# Mutations in a minibinder against FK506-binding protein 1

The target, FK506-binding protein 1: MGVTVENISAGDGKTFPQPGDSVTIHYVGTLLDGSKFDSSRDRGTPFVCRIGQGQVIRGWDEGVPQLSIGQKANLICTPDYAYGARGFPPVIPPNSTLKFEVELLKIN

The starting binder: SLEKSLELLGELLQIIQKAYKELKRMIKDENVSKEDVEAYAIGFMHFVTQYELQEEKVIKEAKEFAAQ

Co-folded model of the target and the binder:
């Protein structure tokens, strides 16, 4: 399973992103050992992207549509759904499983 | 705070500079697949987007600082 969604707190349970939608998300990204590699929360500005169009890693394109507005969840992405065997030096080592604590704030 | 926001901007800039150098190397390396280049470019552009957002925040906070 390339991405696993672990619920933290429920969203509205009704409003889910569709492919091509713009989503506004706060996230904290960690390696499996718990070390943080990126955080929109630390910067105080949510991230906006289009979902389902290859603008983000596959784990987000497939995981974020499973969240409803307001939902907070962990997306656990295997390397092939993230940055693969190469990683993203200097931030992500090779063959890294990534955990993203995401909060879906807004759709469109 | 302005100081913290500027520190975060500097951290993003360092990541972007290193990633740009690596992406340029990968594009010229015949042993690096086009798929690997594309995946890396997604990460690179993510941090460029974050830098742009952080820059706007720094500018806003600098204006607030100057107004004190």
């Amino acid at each position: 399973m390339g991405v696993t969604v672990e619920n933290i707190s429920a969203g509205d349970g009704k409003t889910f992103p569709q492919p091509g939608d713009s989503v506004t998300i706060h996230y904290v990204g960690t390696l499996l050992d718990g070390s943080k590699f990126d955080s929109s929360r630390d910067r105080g500005t949510p991230f906006v992207c289009r979902i389902g169009q290859g603008q983000v890693i596959r784990g987000w394109d497939e995981g974020v549509p499973q969240l409803s507005i307001g939902q907070k969840a962990n997306l656990i992405c295997t390397p092939d759904y993230a940055y693969g065997a190469r990683g993203f030096p200097p931030v992500i080592p090779p063959n890294s499983t990534l955990k993203f604590e995401v909060e879906l704030l807004k759709i469109n | 705070s302005l100081e913290k926001s500027l520190e975060l901007l500097g951290e993003l800039l360092q990541i972007i500079q290193k990633a740009y150098k690596e992406l340029k190397r990968m594009i010229k390396d015949e042993n690096v697949s086009k798929e690997d280049v594309e995946a890396y470019a997604i990460g690179f552009m993510h941090f460029v987007t974050q830098y742009e957002l952080q820059e706007e925040k720094v500018i806003k906070e600098a204006k607030e600082f100057a107004a004190q």

All structures and binding effects described here were computed rather than measured.

## Candidate 1: I42K

The model indicated that I42K weakened the interface. Ile42, on the binder's second helix, had rested against target Val56, whereas lysine hydrogen-bonded to the backbone of target Gly54. That polar bond was apparently a poor trade for hydrophobic packing, and the starting design remained the current lead.

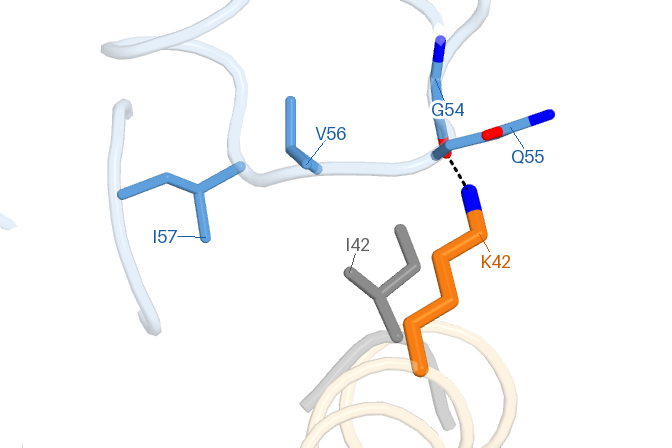
I42K near target Gly54, Val56 and Ile57, with the old side chain in gray, the new one in orange and target residues in blue. Dashes in these pictures mark polar contacts in a single prediction; the discussion ignores those that don't recur across predictions.

## Candidate 2: H46M

The H46M mutation was predicted to be neutral for affinity. On helix 2, binder His46 had hydrogen-bonded to target Tyr27 and Asp38 and touched target Tyr27 and Phe47. Methionine gave up those bonds and lay against target Phe47, Val56 and Trp60. Nonpolar contact plausibly made up the loss, but the mutation was not kept.

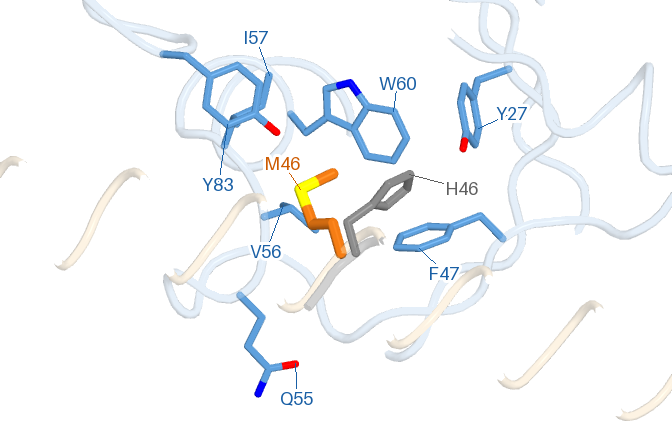
H46M among target Tyr27, Phe47, Val56 and Trp60.

## Candidate 3: K18R and Q54Y

The K18R and Q54Y mutant was classed as affinity-neutral in the prediction. On binder helix 1, Arg18 lost the contact lysine had made with target Pro90, while on helix 2, Tyr54 leaned on target Arg43 as glutamine had. Binder Gln50 also switched its hydrogen bond from target Arg43 to Tyr27. Neither mutation was carried forward.

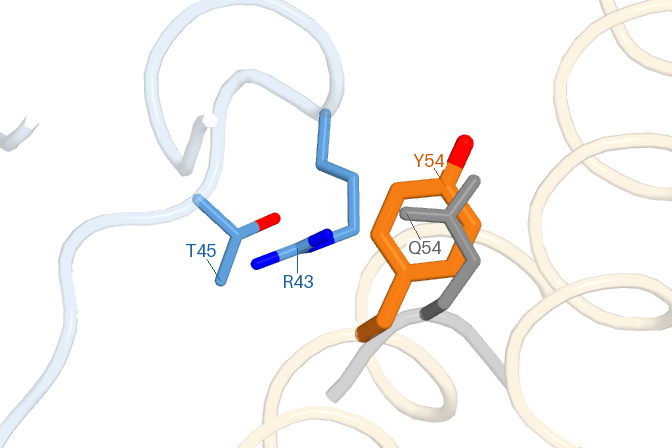
Q54Y beside target Arg43 and Thr45.

## Candidate 4: G43F and H46M

With G43F and H46M, the binder was predicted to hold the target far less firmly. No reliable complex emerged, and the pair was dropped. Because H46M alone had been neutral, G43F was the likely cause. Binder Gly43 had grazed target Tyr83 and Phe88, suggesting that helix 2 passed too close there to accommodate a ring.

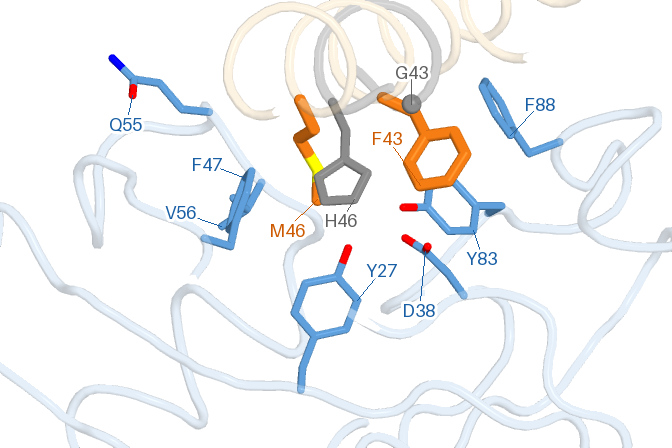
G43F and H46M with target Tyr27, Asp38, Tyr83 and Phe88.

## Candidate 5: E22R and Q50Y

Modeling suggested that, with E22R and Q50Y, the binder gained affinity. On binder helix 1, Glu22 had lacked a lasting target contact, but arginine reached target Pro89. On helix 2, Gln50 had touched and hydrogen-bonded to target Arg43. Tyrosine spread across target Tyr27, Ser40, Arg43, Thr45 and Phe47 and bonded to the Thr45 backbone.

A repulsive pairing of binder Arg25 with target Arg86 also disappeared, as did the bond from binder His46 to target Asp38. Either mutation could have supplied the gain, and both entered the current lead.

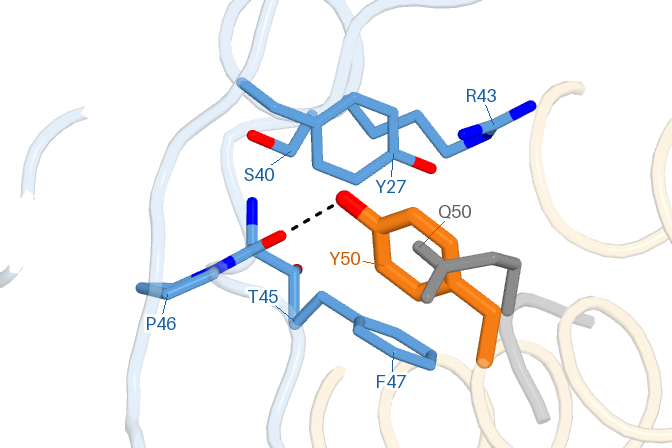
Q50Y with target Tyr27, Ser40, Arg43, Thr45 and Phe47.

## Candidate 6: I15M and F47N

Following I15M and F47N, the target was expected to be bound far worse than by the current lead. Binder Ile15, on helix 1, had touched target Val91, and binder Phe47, on helix 2, had sat against target Asp38, Phe88 and Val91. The variant could not be placed reliably and was discarded. Disruption of this largely hydrophobic cluster seemed likely, though the pair did not separate the two effects.

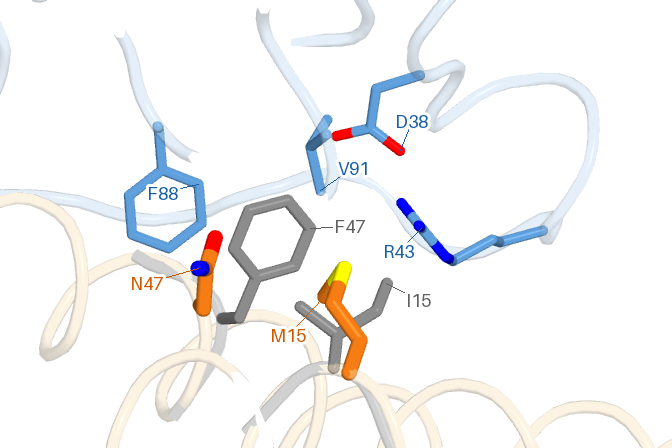
I15M and F47N laid onto the earlier design's pose, near target Asp38, Phe88 and Val91.

## Candidate 7: M26Q

According to the model, M26Q greatly weakened the interface. Binder Met26, on helix 1, had only brushed target Arg86, yet the variant had no dependable binding mode. The contacts did not explain this, although methionine may have supported the binder's own fold. Met26 stayed.

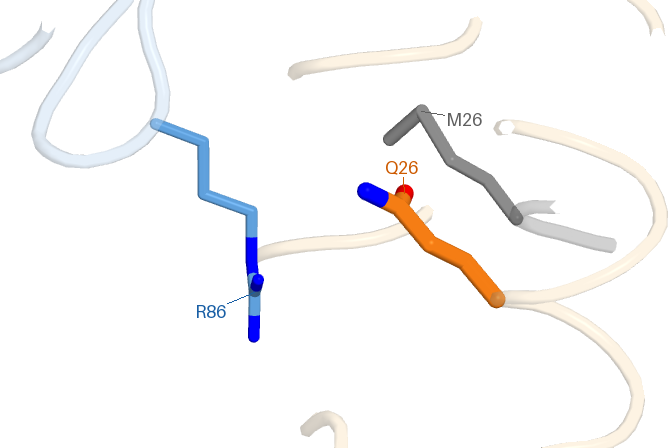
M26Q near target Arg86.

## Candidate 8: Y40V

The Y40V mutation reduced predicted affinity. On helix 2, binder Tyr40 had lain against target Phe88 and hydrogen-bonded to the backbone of target Pro89. Valine still met Phe88 but had no hydroxyl for the bond, and binder Val32 lost touch with target Arg86. Tyrosine's reach and polar tip probably suited this target loop, and it was retained.

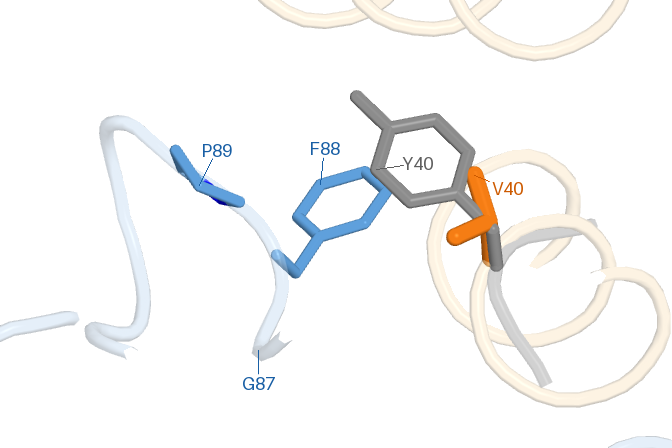
Y40V beside target Gly87, Phe88 and Pro89.

## Candidate 9: L8D

The prediction classed the L8D mutant as strongly affinity-enhancing. On binder helix 1, Asp8 lay against target Arg43 as leucine had, and binder Lys4 gained a hydrogen bond to the backbone of target Asp42. A negative side chain plausibly suited the positive arginine better, although no salt bridge was modeled. L8D joined E22R and Q50Y in the current lead.

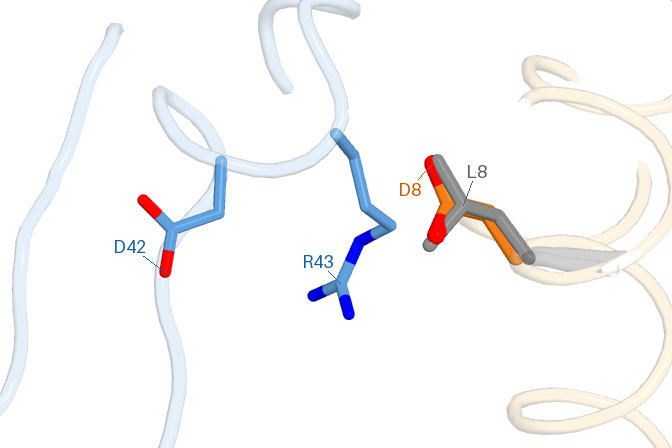
L8D next to target Asp42 and Arg43.

## Candidate 10: F47N

With F47N, the modeled binder held the target far less firmly. Replacing the ring that had met target Asp38, Phe88 and Val91 with a small polar amide left no trustworthy complex, so binder Phe47 was kept. This mutation alone could have accounted for the result of candidate 6, leaving the effect of I15M unknown.

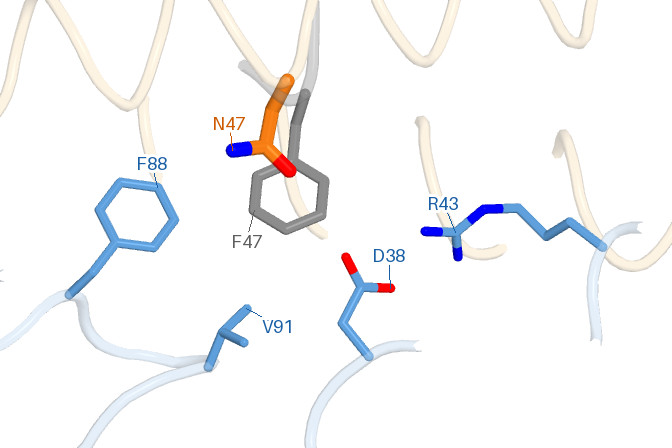
F47N superimposed on the earlier design's pose, with target Asp38, Arg43, Phe88 and Val91.

## Candidate 11: F44I and L53D

Modeling suggested that F44I and L53D together cost the binder much of its affinity. On binder helix 2, Ile44 settled against target Phe88, which phenylalanine had only skimmed in the current lead. Binder Leu53 had covered target Phe47 and Val48, whereas aspartate scarcely reached target Thr45, Pro46 and Val48. A charge beside that nonpolar patch was a plausible cause, but neither mutation was tested alone. Both were rejected.

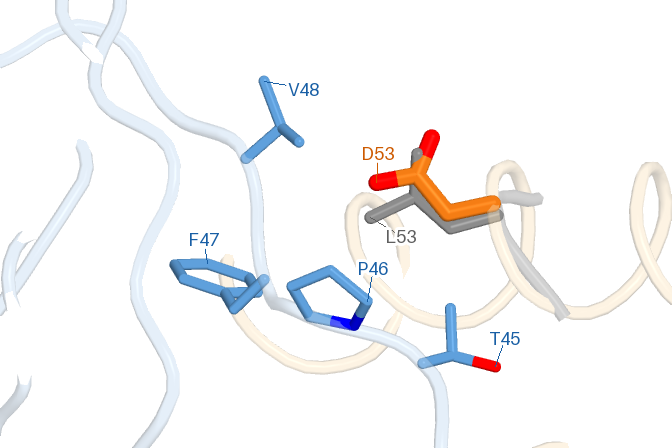
L53D near target Thr45, Pro46, Phe47 and Val48.

## Candidate 12: I16V

Following I16V, the target was expected to be bound about as well as by the current lead. Neither side chain at this helix 1 position of the binder made a persistent target contact, which probably explained why trimming it mattered little. The mutation was not adopted.

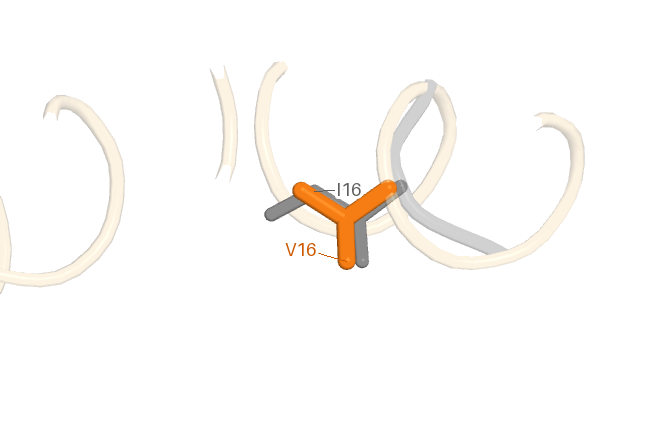
I16V, with no target residue close enough to be drawn.

## Candidate 13: N31Y and I42V

The model indicated that N31Y and I42V left the interface intact. In the binder's loop, Tyr31 remained at the fringe of target Arg86, like the asparagine before it. Binder Val42 preserved isoleucine's contacts with target Val56 and Ile57. Taken with I42K, this suggested that nonpolar character mattered more there than exact size. The current lead was unchanged.

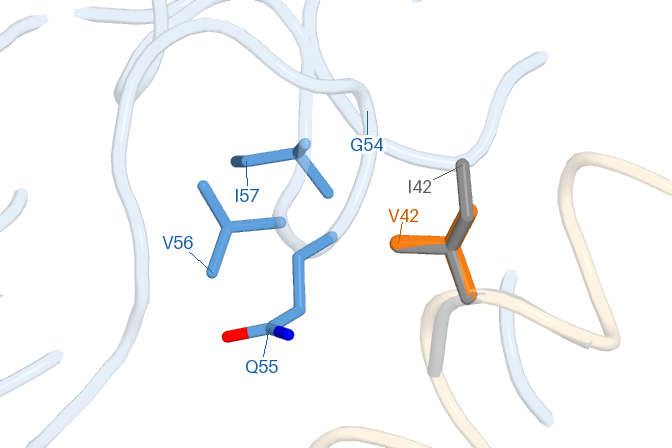
I42V beside target Val56 and Ile57.

## Candidate 14: Y50A

The Y50A mutation enhanced predicted affinity. Binder Ala50 touched only target Phe47, giving up tyrosine's broad packing and its bond to the target Thr45 backbone, while binder Gln54 gained contact with target Arg43.

The contacts alone did not explain the gain. The ring may have carried a cost in crowding or in burying polar groups, so its many contacts were no proof that it had driven the improvement in candidate 5. Ala50 replaced it in the current lead.

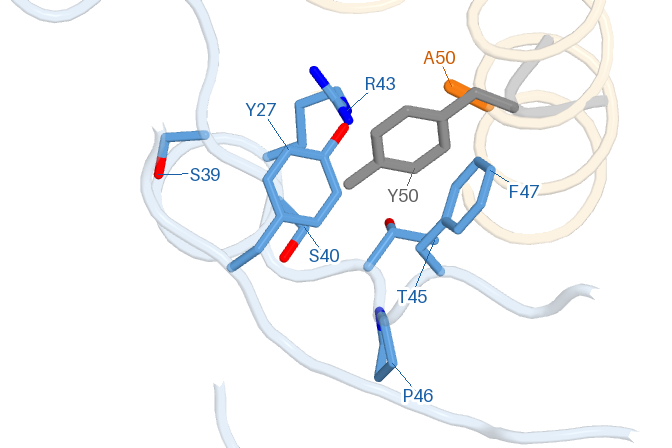
Y50A among target Tyr27, Arg43, Thr45 and Phe47.

## Candidate 15: G43W

The G43W mutant was classed as strongly affinity-reducing in the prediction. Where binder Gly43 had hardly met target Tyr83 and Phe88, tryptophan pressed on both and on target Val91 and Ile92. However, binder Ile15 and Lys18 lost their respective contacts with target Val91 and Pro90, and binder Arg22 rearranged. The bulk seemed to wedge helix 1 away from the target loop, consistent with the crowding inferred for G43F. Glycine stayed.

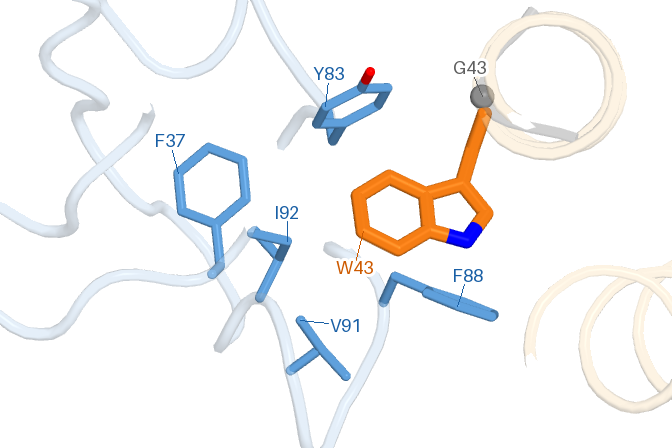
G43W with target Tyr83, Phe88, Val91 and Ile92.

## Candidate 16: L53Q

With L53Q, the binder was predicted to hold the target about as firmly. Binder Gln53 lost leucine's contact with target Phe47, but still lay against target Val48 and hydrogen-bonded to its backbone. Longer than aspartate and uncharged, glutamine apparently made an even trade. Leucine remained in the current lead.

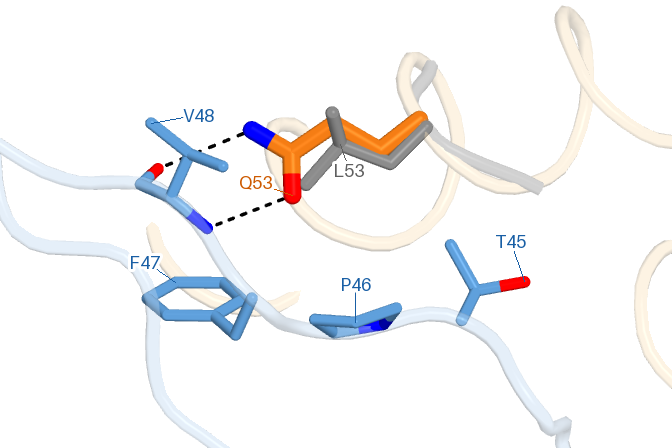
L53Q beside target Phe47 and Val48.

## Candidate 17: K18I

Modeling suggested that the binder retained its affinity after K18I. Binder Ile18 rested on target Pro90 just as lysine had, implying that this contact relied on the hydrocarbon part of the side chain more than its charge. The mutation was not carried forward.

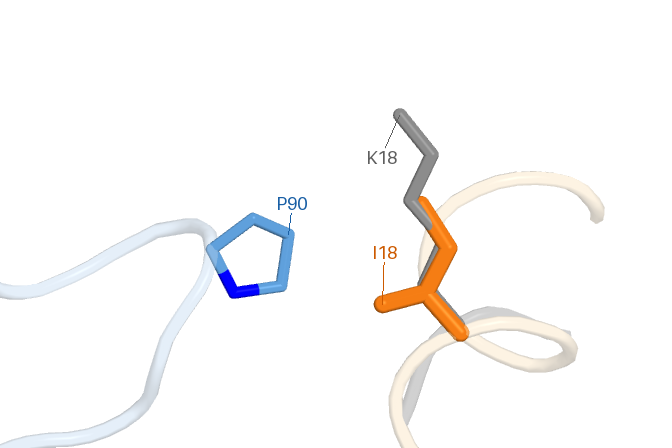
K18I next to target Pro90.

## The final design: L8D, E22R and Q50A

Candidate 14 was the best design overall. It differed from the start by L8D, E22R and Q50A, was predicted to bind far better, and had a confidently modeled interface.

Its sequence: SLEKSLEDLGELLQIIQKAYKRLKRMIKDENVSKEDVEAYAIGFMHFVTAYELQEEKVIKEAKEFAAQ

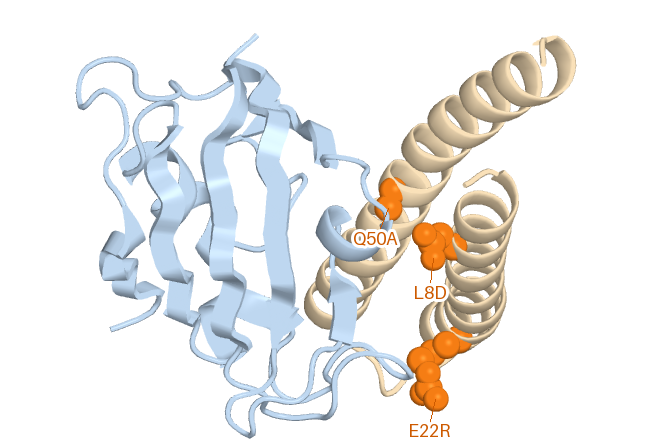
The final complex, with the target in pale blue, the binder in pale orange and side chains that differ from the start as orange spheres.

## What the predictions favored

Along binder helix 2, the predictions favored an aromatic Phe47 against target Phe88 and Val91, Tyr40 bonding to the target Pro89 backbone, and a tiny Gly43 between them. Binder position 42 suited a nonpolar side chain facing target Val56 and Ile57, and position 50 did better with alanine than tyrosine. Binder position 46 accepted histidine or methionine, and position 53 leucine or glutamine.

On binder helix 1, they favored an acidic Asp8 beside target Arg43 and the retention of Met26. Binder Ile15, Lys18, Ala19 and Arg22 lined the target loop from Phe88 to Val91, although position 18 was tolerant and the contribution of Arg22 was never isolated.

The binder changes to avoid, as predicted, were bulky rings at 43, a small polar residue at 47, lysine at 42, valine at 40, glutamine at 26 and, less certainly, aspartate at 53.